Notes on a Nanobody Against a RimJ/RimL-Family Protein N-Acetyltransferase

The target was a protein N-acetyltransferase of the RimJ/RimL family from Chitinibacteraceae, and the sequence shown may be only one domain of it.

Target sequence: MIPSLATPRLTLNAFTPADGPRVEHLAGAFEIADTTLSIPHPYPAGAAVEWIAGHADAWAGQRQLCLAIRLRDSGELIGACGYPQLQMGHQAEIGFWIGAPYWGQGYATEAAQALVDHAFATLDLRRVHAWHLARNPASGRVQQKIGLQPEGMRRQHVVKWEKAENVVMYGLLREEWLALRASR

Starting nanobody, numbered sequentially along the chain: QVQLQESGGGLVQAGGSLRLSCAASRSISNIRYDNWYRQPPGMQRELVATINFNGRIEYADSVKGRFTISRDRARNTVYLQMNSLKPEDTGVYYCNALVLNKEKGRYEDYWGQGTQVTVSS

Computed backbone of the complex, before any changes:
């Protein structure tokens, strides 16, 4: 069963097929595709439902976790988060996006913190890691707020829209997470 | 409401030993971590020792070889045996339980009130 996580303002739980049009609307915005690697632009009709259909198997196979970010008060879907890459017994990559109308309210930080806590407290992983395009400093602020430490920059590490892009890397070890809890 | 209560603190001379206990008022299900932290005078609270739901134990470097964490699930109690105590070990010691509330999908912390440990030179 795909896990359900809660935060003060958010529910993080499985997508349903009914979420498809909402995902296509939010993730189809240029601003979302521009700051991510894997979200297509324009977003193909029907692609969100196909993407959702794969989530249960990806989780059962210990490869990925994909969660909808929903406002607790309304149930409204505002983004996605999870582990784009999961190596059970070792580490998880943390990933997320928030629909542009909901930016600037700390939702990304809140969701990402819940994923980090789940990775260590439930999955007992050794580390979590994340990265972002160097030109997307807002993601870097989220990583720092949840306690991930810089691990460097990989120059021209990815190609996006025919342009080589630098990526900034972050990581957090289990013992560092435990230490950070002392001040939370 | 579950309450955690530390005991076993006090004044001890350097080189001595103390055993701290952290008793829960009732059984707590779904504990992910049982932890000991300490707050030295004028400093931030820091991790001392941890034991998780899989039985994995880890210690801060400053206490390795001198401190031992253990737990007695039947008594809802976590212990910290502190040997070869140094003045630097002086501080308020707090126990903490990190719990998964499965109904709410939420991680919850229970903290004790703390017990003073003072190591005289």
């Amino acid at each position: 069963m795909i896990p359900s996580l809660a935060t003060p303002r958010l529910t993080l739980n499985a997508f349903t097929p009914a979420d498809g049009p909402r995902v296509e609307h939010l993730a189809g915005a240029f601003e979302i595709a521009d700051t991510t690697l894997s979200i297509p632009h324009p977003y193909p009709a029907g692609a969100a439902v196909e993407w959702i259909a794969g989530h249960a198997d990806a989780w059962a196979g210990q490869r990925q976790l994909c969660l909808a970010i929903r406002l607790r008060d309304s149930g409204e879907l505002i983004g996605a988060c999870g582990y784009p890459q999961l190596q059970m017994g070792h580490q998880a990559e943390i990933g997320f996006w928030i629909g542009a109308p909901y930016w600037g309210q700390g939702y990304a930080t809140e969701a990402a913190q819940a994923l980090v806590d789940h990775a260590f407290a439930t999955l007992d992983l050794r580390r979590v890691h994340a990265w972002h395009l160097a030109r997307n400093p807002a993601s870097g602020r989220v990583q720092q707020k949840i306690g991930l430490q810089p691990e460097g920059m990989r120059r021209q590490h990815v190609v996006k829209w025919e342009k080589a892009e630098n990526v900034v890397m972050y990581g957090l070890l289990r013992e560092e997470w435990l230490a950070l809890r002392a001040s939370r | 409401q579950v309450q955690l209560q530390e005991s076993g603190g006090g004044l001890v001379q350097a080189g001595g030993s103390l055993r701290l206990s952290c008793a829960a008022s009732r059984s707590i299900s779904n504990i992910r971590y049982d932890n000991w932290y300490r707050q030295p005078p004028g400093m931030q609270r820091e991790l001392v020792a941890t034991i998780n739901f899989n039985g994995r134990i880890e210690y801060a470097d400053s206490v390795k070889g001198r401190f031992t964490i253990s737990r007695d699930r039947a008594r809802n109690t976590v212990y910290l045996q502190m040997n070869s105590l140094k003045p630097e070990d002086t501080g308020v010691y707090y126990c903490n339980a990190l719990v998964l509330n499965k109904e709410k999908g939420r991680y919850e912390d229970y903290w004790g009130q703390g017990t003073q440990v003072t190591v005289s030179s």

The structures and the effects on binding described here were all computed, and none has been tested by experiment.

Following Y107Q, binding to the target was predicted to be greatly reduced. In the starting design, the baseline for this comparison, the binder's Tyr107 in CDR3 packed on the target's Asp117, His118 and Ala121 and hydrogen-bonded to its Thr122. With glutamine, the model gave no reliable placement for the binder. Glutamine is polar but has no aromatic ring, so the lost ring probably mattered. The baseline was unchanged.

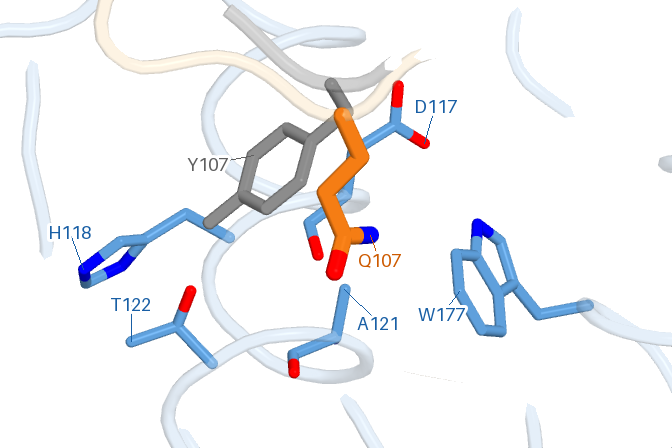
Y107Q laid onto the earlier design's pose, with the old side chain in gray, the new one in orange and the target's Asp117, His118, Ala121, Thr122 and Trp177 in blue. Throughout, dashed lines are the polar contacts of just the one model drawn; some don't hold up in repeat predictions, and the text doesn't count them.

According to the prediction, Y107W made the binder much worse at holding the target. This mutation changed the same CDR3 tyrosine, with its packing on the target's Asp117, His118 and Ala121 and its hydrogen bond to Thr122. Tryptophan is also aromatic, yet again no dependable pose emerged. It is larger than tyrosine and lacks the hydroxyl group, and either difference may have been the problem. The starting design remained the baseline.

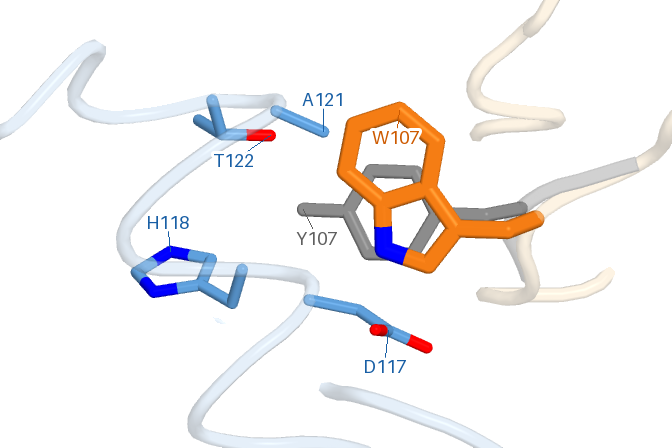
Y107W laid onto the earlier design's pose, near the target's Asp117, His118, Ala121 and Thr122.

Against the target, the variant combining Y33V and R106K was predicted to perform far worse than the running best. The binder's Tyr33 in CDR1 had packed on the target's Trp177 and Leu178, while its Arg106 in CDR3 lay near the target's Arg72, a residue of like charge. The model could not place the double variant with any certainty. Valine is smaller than tyrosine and has no ring, whereas lysine keeps arginine's positive charge, so the loss at position 33 is the more natural suspect. Because the mutations came together, neither can be blamed outright. Both were dropped.

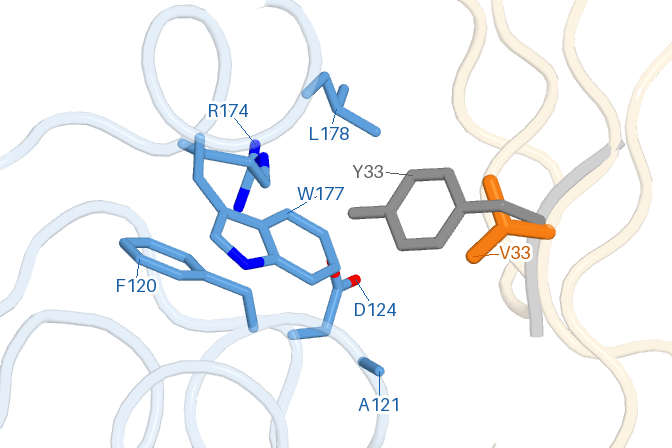
Y33V laid onto the earlier design's pose, near the target's Phe120, Ala121, Asp124, Arg174, Trp177 and Leu178.

Against the running best, K104R was predicted to leave the binder essentially unchanged. Position 104, in CDR3, made only marginal contact with the target's Ala6, both as lysine and as arginine. Both side chains are positively charged, which fits the small effect. Elsewhere, the binder's Arg32 lost its hydrogen bond to the backbone of the target's Thr122, with no clear cost. The mutation was not carried forward.

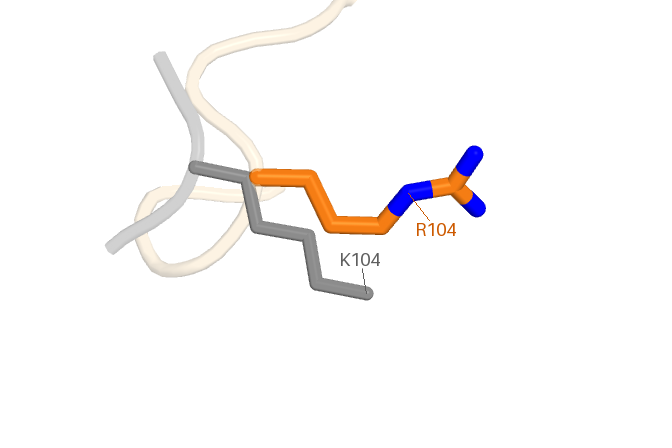
K104R, with no target residue close enough to be drawn.

Binding to the target after R32K was predicted to be improved. In the baseline, the binder's Arg32 in CDR1 hydrogen-bonded to the backbone of the target's Ala121 and Thr122 and packed on Ala121. Lysine kept the packing and the positive charge but not those hydrogen bonds. Meanwhile, the binder's framework Trp111 gained a hydrogen bond to the backbone of the target's Arg184. Whether that gain outweighed the losses is uncertain, and the contacts do not settle the matter. R32K was carried forward in the new baseline.

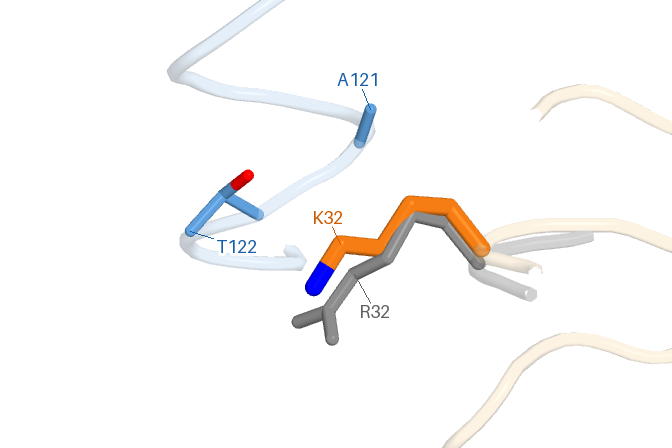
R32K, near the target's Ala121 and Thr122.

Following Y107N, binding to the target was predicted to be greatly reduced. The binder's Tyr107 still packed on the target's Asp117, His118 and Ala121 in the new baseline and still hydrogen-bonded to Thr122. Asparagine is polar but much smaller and has no ring, so it probably could not replace that packing. No trustworthy pose was found, and the baseline stood.

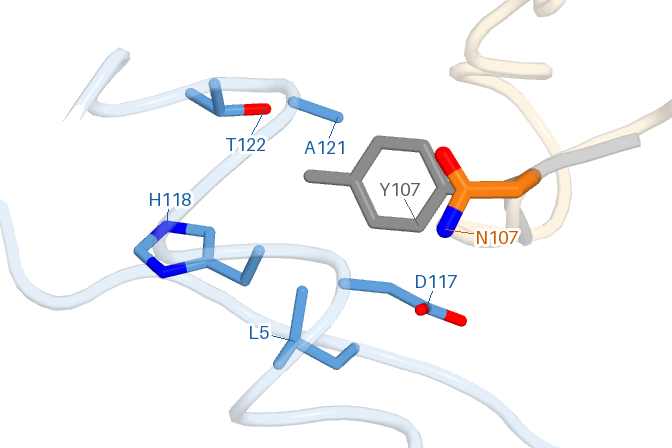
Y107N laid onto the earlier design's pose, near the target's Leu5, Asp117, His118, Ala121 and Thr122.

According to the prediction, D109R made the binder much worse at holding the target. The binder's Asp109, in CDR3, had formed a salt bridge with the target's Arg181. Arginine reversed the charge at that position, and the likely result was repulsion where there had been attraction. The modelled pose was no longer reliable. Asp109 was kept.

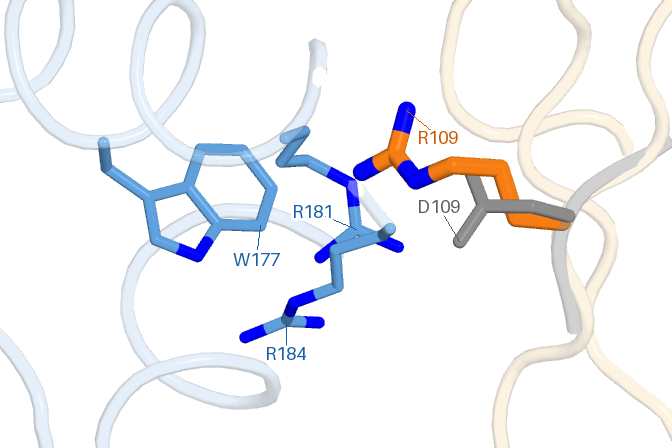
D109R laid onto the earlier design's pose, near the target's Trp177, Arg181 and Arg184.

Against the target, the E58L variant was predicted to perform far worse than the running best. The binder's Glu58, in CDR2, had paired with the target's Arg174 in a salt bridge, although it also sat near Glu175, which carries the same charge as itself. Leucine is uncharged and could not form the salt bridge, a plausible reason for the failure. The model offered no firm placement, and the baseline did not change.

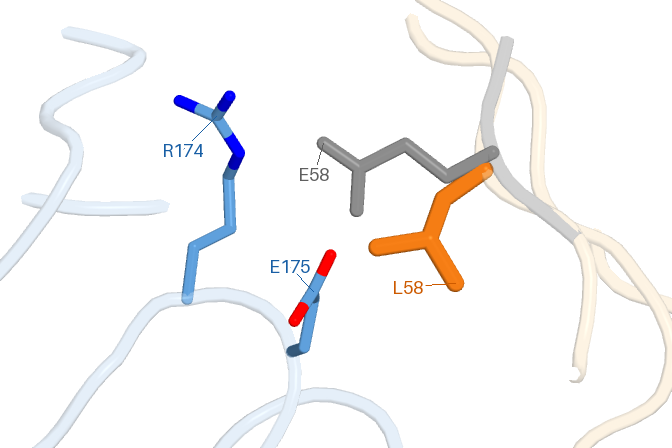
E58L laid onto the earlier design's pose, near the target's Arg174 and Glu175.

Against the running best, F53Y together with Y107K was predicted to leave a much poorer binder. The binder's Phe53, in CDR2, had packed on the target's Thr122 and Asp124, and its Tyr107 made the contacts already described. The pose of the double variant could not be trusted. Lysine has no aromatic ring, in keeping with the earlier failures at position 107, but this pairing does not show what F53Y would do alone. Neither mutation was kept.

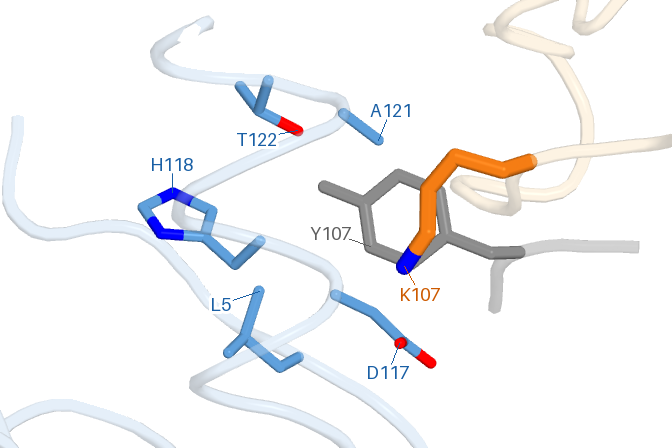
Y107K, near the target's Leu5, Asp117, His118, Ala121 and Thr122.

Binding to the target after F53V and L98I was predicted to be about the same. Val53 lost the steady contact that the binder's Phe53 had made with the target's Thr122 and Asp124. In CDR3, Ile98 kept Leu98's packing on the target's Trp177 and Arg181, as might be expected of a hydrophobic side chain of similar size. The binder's Tyr33 gained a hydrogen bond to the target's Asp124 and its Tyr37 gained packing on Leu178, while its Trp111 lost the hydrogen bond to the backbone of Arg184. These changes may have offset one another. The baseline kept Phe53 and Leu98.

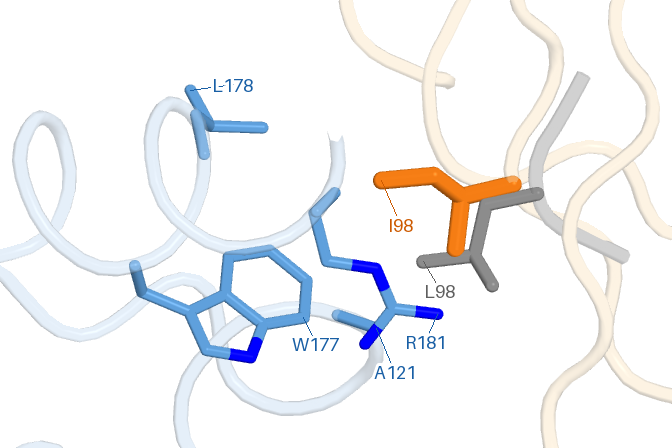
L98I, near the target's Ala121, Trp177, Leu178 and Arg181.

Following T50A, binding to the target was predicted to be enhanced. The binder's Thr50, in CDR2, had packed on the target's Leu178, and alanine did the same. The binder's Glu58 also gained packing on Leu178. Alanine is smaller and lacks threonine's hydroxyl group, which may suit a place beside a hydrophobic leucine. T50A joined R32K in the new baseline.

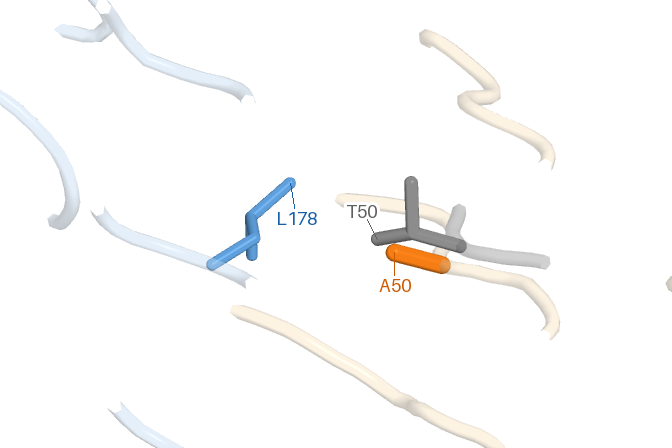
T50A, near the target's Leu178.

According to the prediction, N54Q with E58S made the binder much worse at holding the target. Both positions are in CDR2. The binder's Asn54 had hydrogen-bonded to the target's Asp124, and its Glu58 had formed a salt bridge with Arg174 and packed on Leu178. Neither replacement made steady contact, and the modelled pose shifted. Serine has no charge with which to restore the salt bridge, a likely part of the loss, though the separate effects cannot be told apart. The baseline stayed as it was.

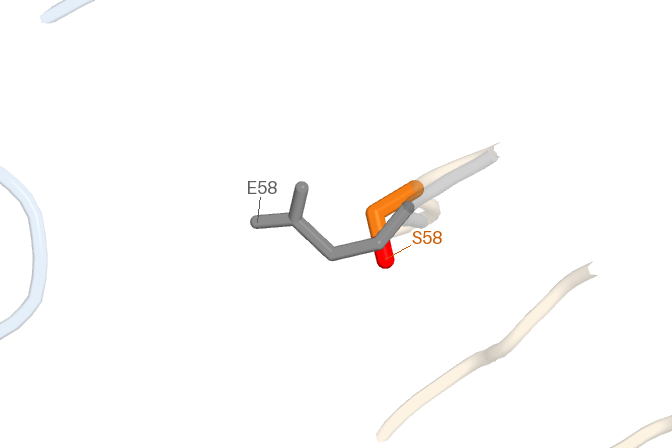
E58S with the old binder laid onto the new pose, where no target residue is close enough to be drawn.

Against the target, the N54M variant was predicted to perform far worse than the running best. Here position 54 changed alone. The hydrogen bond from the binder's Asn54 to the target's Asp124 disappeared, and Met54 ended up only grazing the target's Gln149 in a shifted pose. The binder's Arg106 also lost packing on the target's Ala6. Methionine lacks asparagine's polar amide group, so it probably could not replace the hydrogen bond. Asn54 was retained.

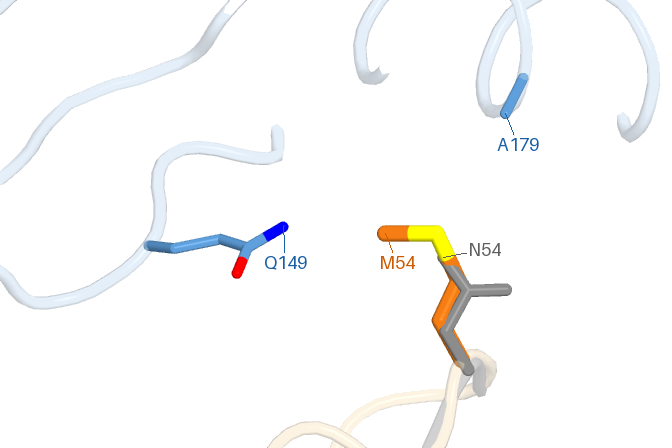
N54M with the old binder laid onto the new pose, near the target's Gln149 and Ala179.

Against the running best, N52D was predicted to leave a much poorer binder. The binder's Asn52, in CDR2, had hydrogen-bonded to the target's Asp124. Aspartate is close to asparagine in size but negatively charged, so it probably repelled that acidic residue. The model did not produce a pose worth relying on, and the baseline was unchanged.

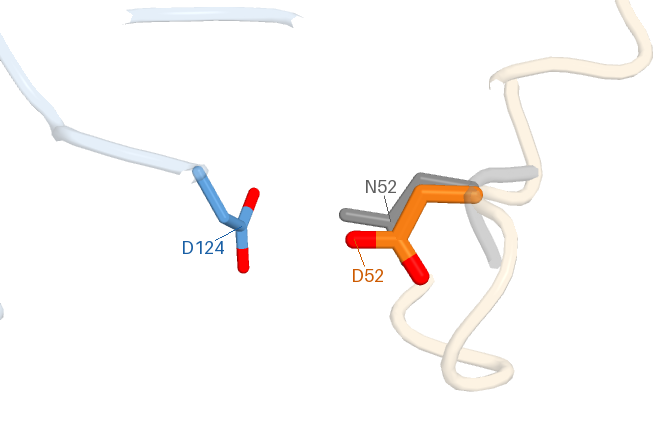
N52D, near the target's Asp124.

Binding to the target after A50D was predicted to be reduced, though not as drastically as in the variants whose pose was lost. Asp50 still packed on the target's Leu178, but a charged side chain is probably a poor match for a hydrophobic one. Other contacts went too: the binder's Tyr37 lost packing on the target's Arg181, its Glu58 lost packing on Leu178, and its Trp111 lost the hydrogen bond to the backbone of Arg184. Ala50 was kept.

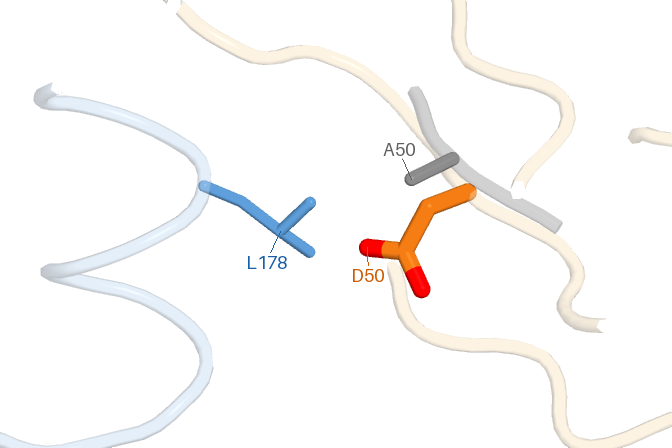
A50D, near the target's Leu178.

Following I28L and K102T, binding to the target was predicted to be enhanced. Neither position, the first in CDR1 and the second in CDR3, touched the target steadily before or after the change. The one recorded difference was a loss, the binder's Arg106 no longer packing on the target's Ala6. The contacts therefore do not explain the gain, and it cannot be assigned to either mutation. Both entered the new baseline alongside R32K and T50A.

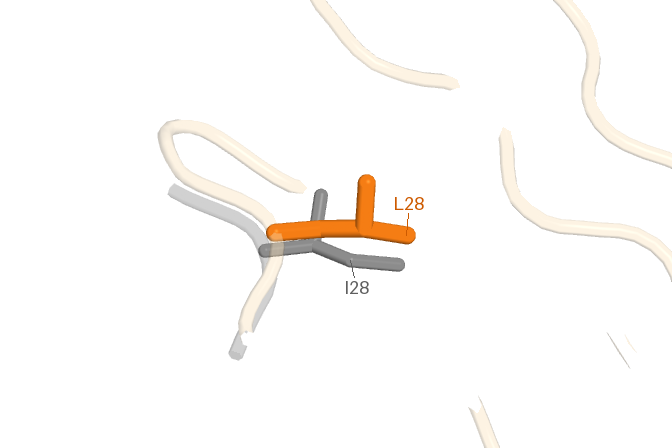
I28L, with no target residue close enough to be drawn.

According to the prediction, N52D with F53L made the binder much worse at holding the target. The binder's Asn52 had hydrogen-bonded to the target's Asp124, and its Phe53 had packed on Thr122. Once more, no reliable pose resulted. N52D had already failed alone, and its negative charge near Asp124 could account for this result as well, so little can be concluded about F53L. Neither was carried forward.

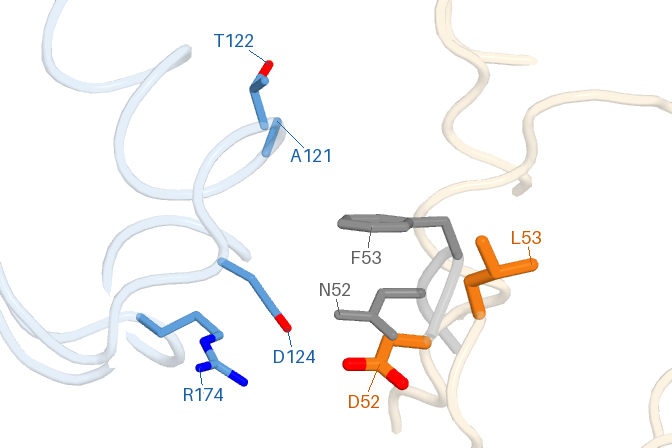
N52D and F53L, near the target's Ala121, Thr122, Asp124 and Arg174.

Against the target, the F53R variant was predicted to perform worse than the running best. The binder's Phe53 had packed on the target's Thr122, and Arg53 made no steady contact. Exchanging a hydrophobic ring for a long, charged chain probably cost that packing. The lost contact may not be the whole story, since F53V had also lost it, alongside L98I, without a clear penalty. Phe53 stayed.

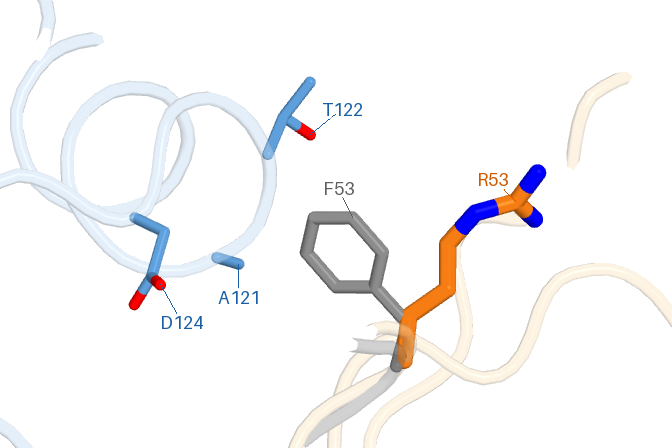
F53R, near the target's Ala121, Thr122 and Asp124.

The best design overall was therefore the baseline carrying R32K, T50A, I28L and K102T, which was predicted to be a far better binder than the starting nanobody.

Final nanobody: QVQLQESGGGLVQAGGSLRLSCAASRSLSNIKYDNWYRQPPGMQRELVAAINFNGRIEYADSVKGRFTISRDRARNTVYLQMNSLKPEDTGVYYCNALVLNTEKGRYEDYWGQGTQVTVSS

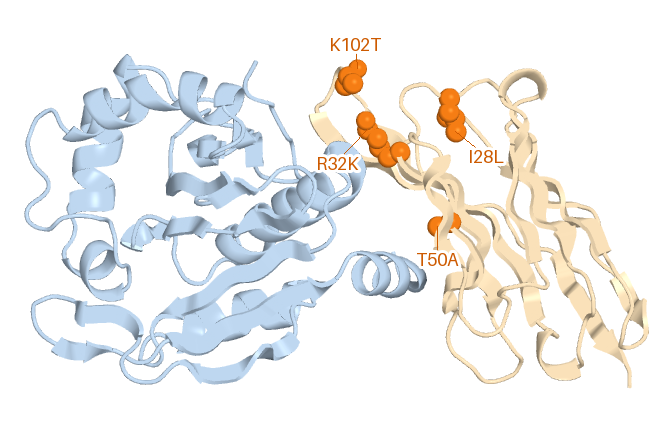
The whole final complex, with the target in pale blue, the binder in pale orange and the side chains that differ from the start as orange spheres.

What this target wants from a binder, as far as the predictions go, is a set of well-matched polar and charged contacts around a hydrophobic patch. At position 107 they favor tyrosine, facing the target's Asp117, His118, Ala121 and Thr122; glutamine, asparagine and tryptophan each failed alone, and lysine failed alongside F53Y. They favor acidic residues at two places: Asp109 opposite the target's Arg181, and Glu58 opposite its Arg174. Losing or reversing those charges is best avoided.

Near the target's Asp124, the predictions favor the neutral, polar Asn52 and Asn54, and they warn against a negative charge at 52 or methionine at 54. Beside the target's Leu178, they favor a small, uncharged residue at position 50, with alanine ahead of threonine and aspartate worse than alanine. Lysine was preferred to arginine at 32, for reasons the contacts leave open.

Other lessons are looser. Phe53 was favored over arginine, but valine there, paired with L98I, cost little. Tyr33 packs on the target's Trp177 and Leu178 and seems worth keeping, although it was tested only together with R106K. Position 104 tolerated either basic residue. The gain from I28L and K102T is a reminder that changes away from the interface can matter in a prediction without showing why.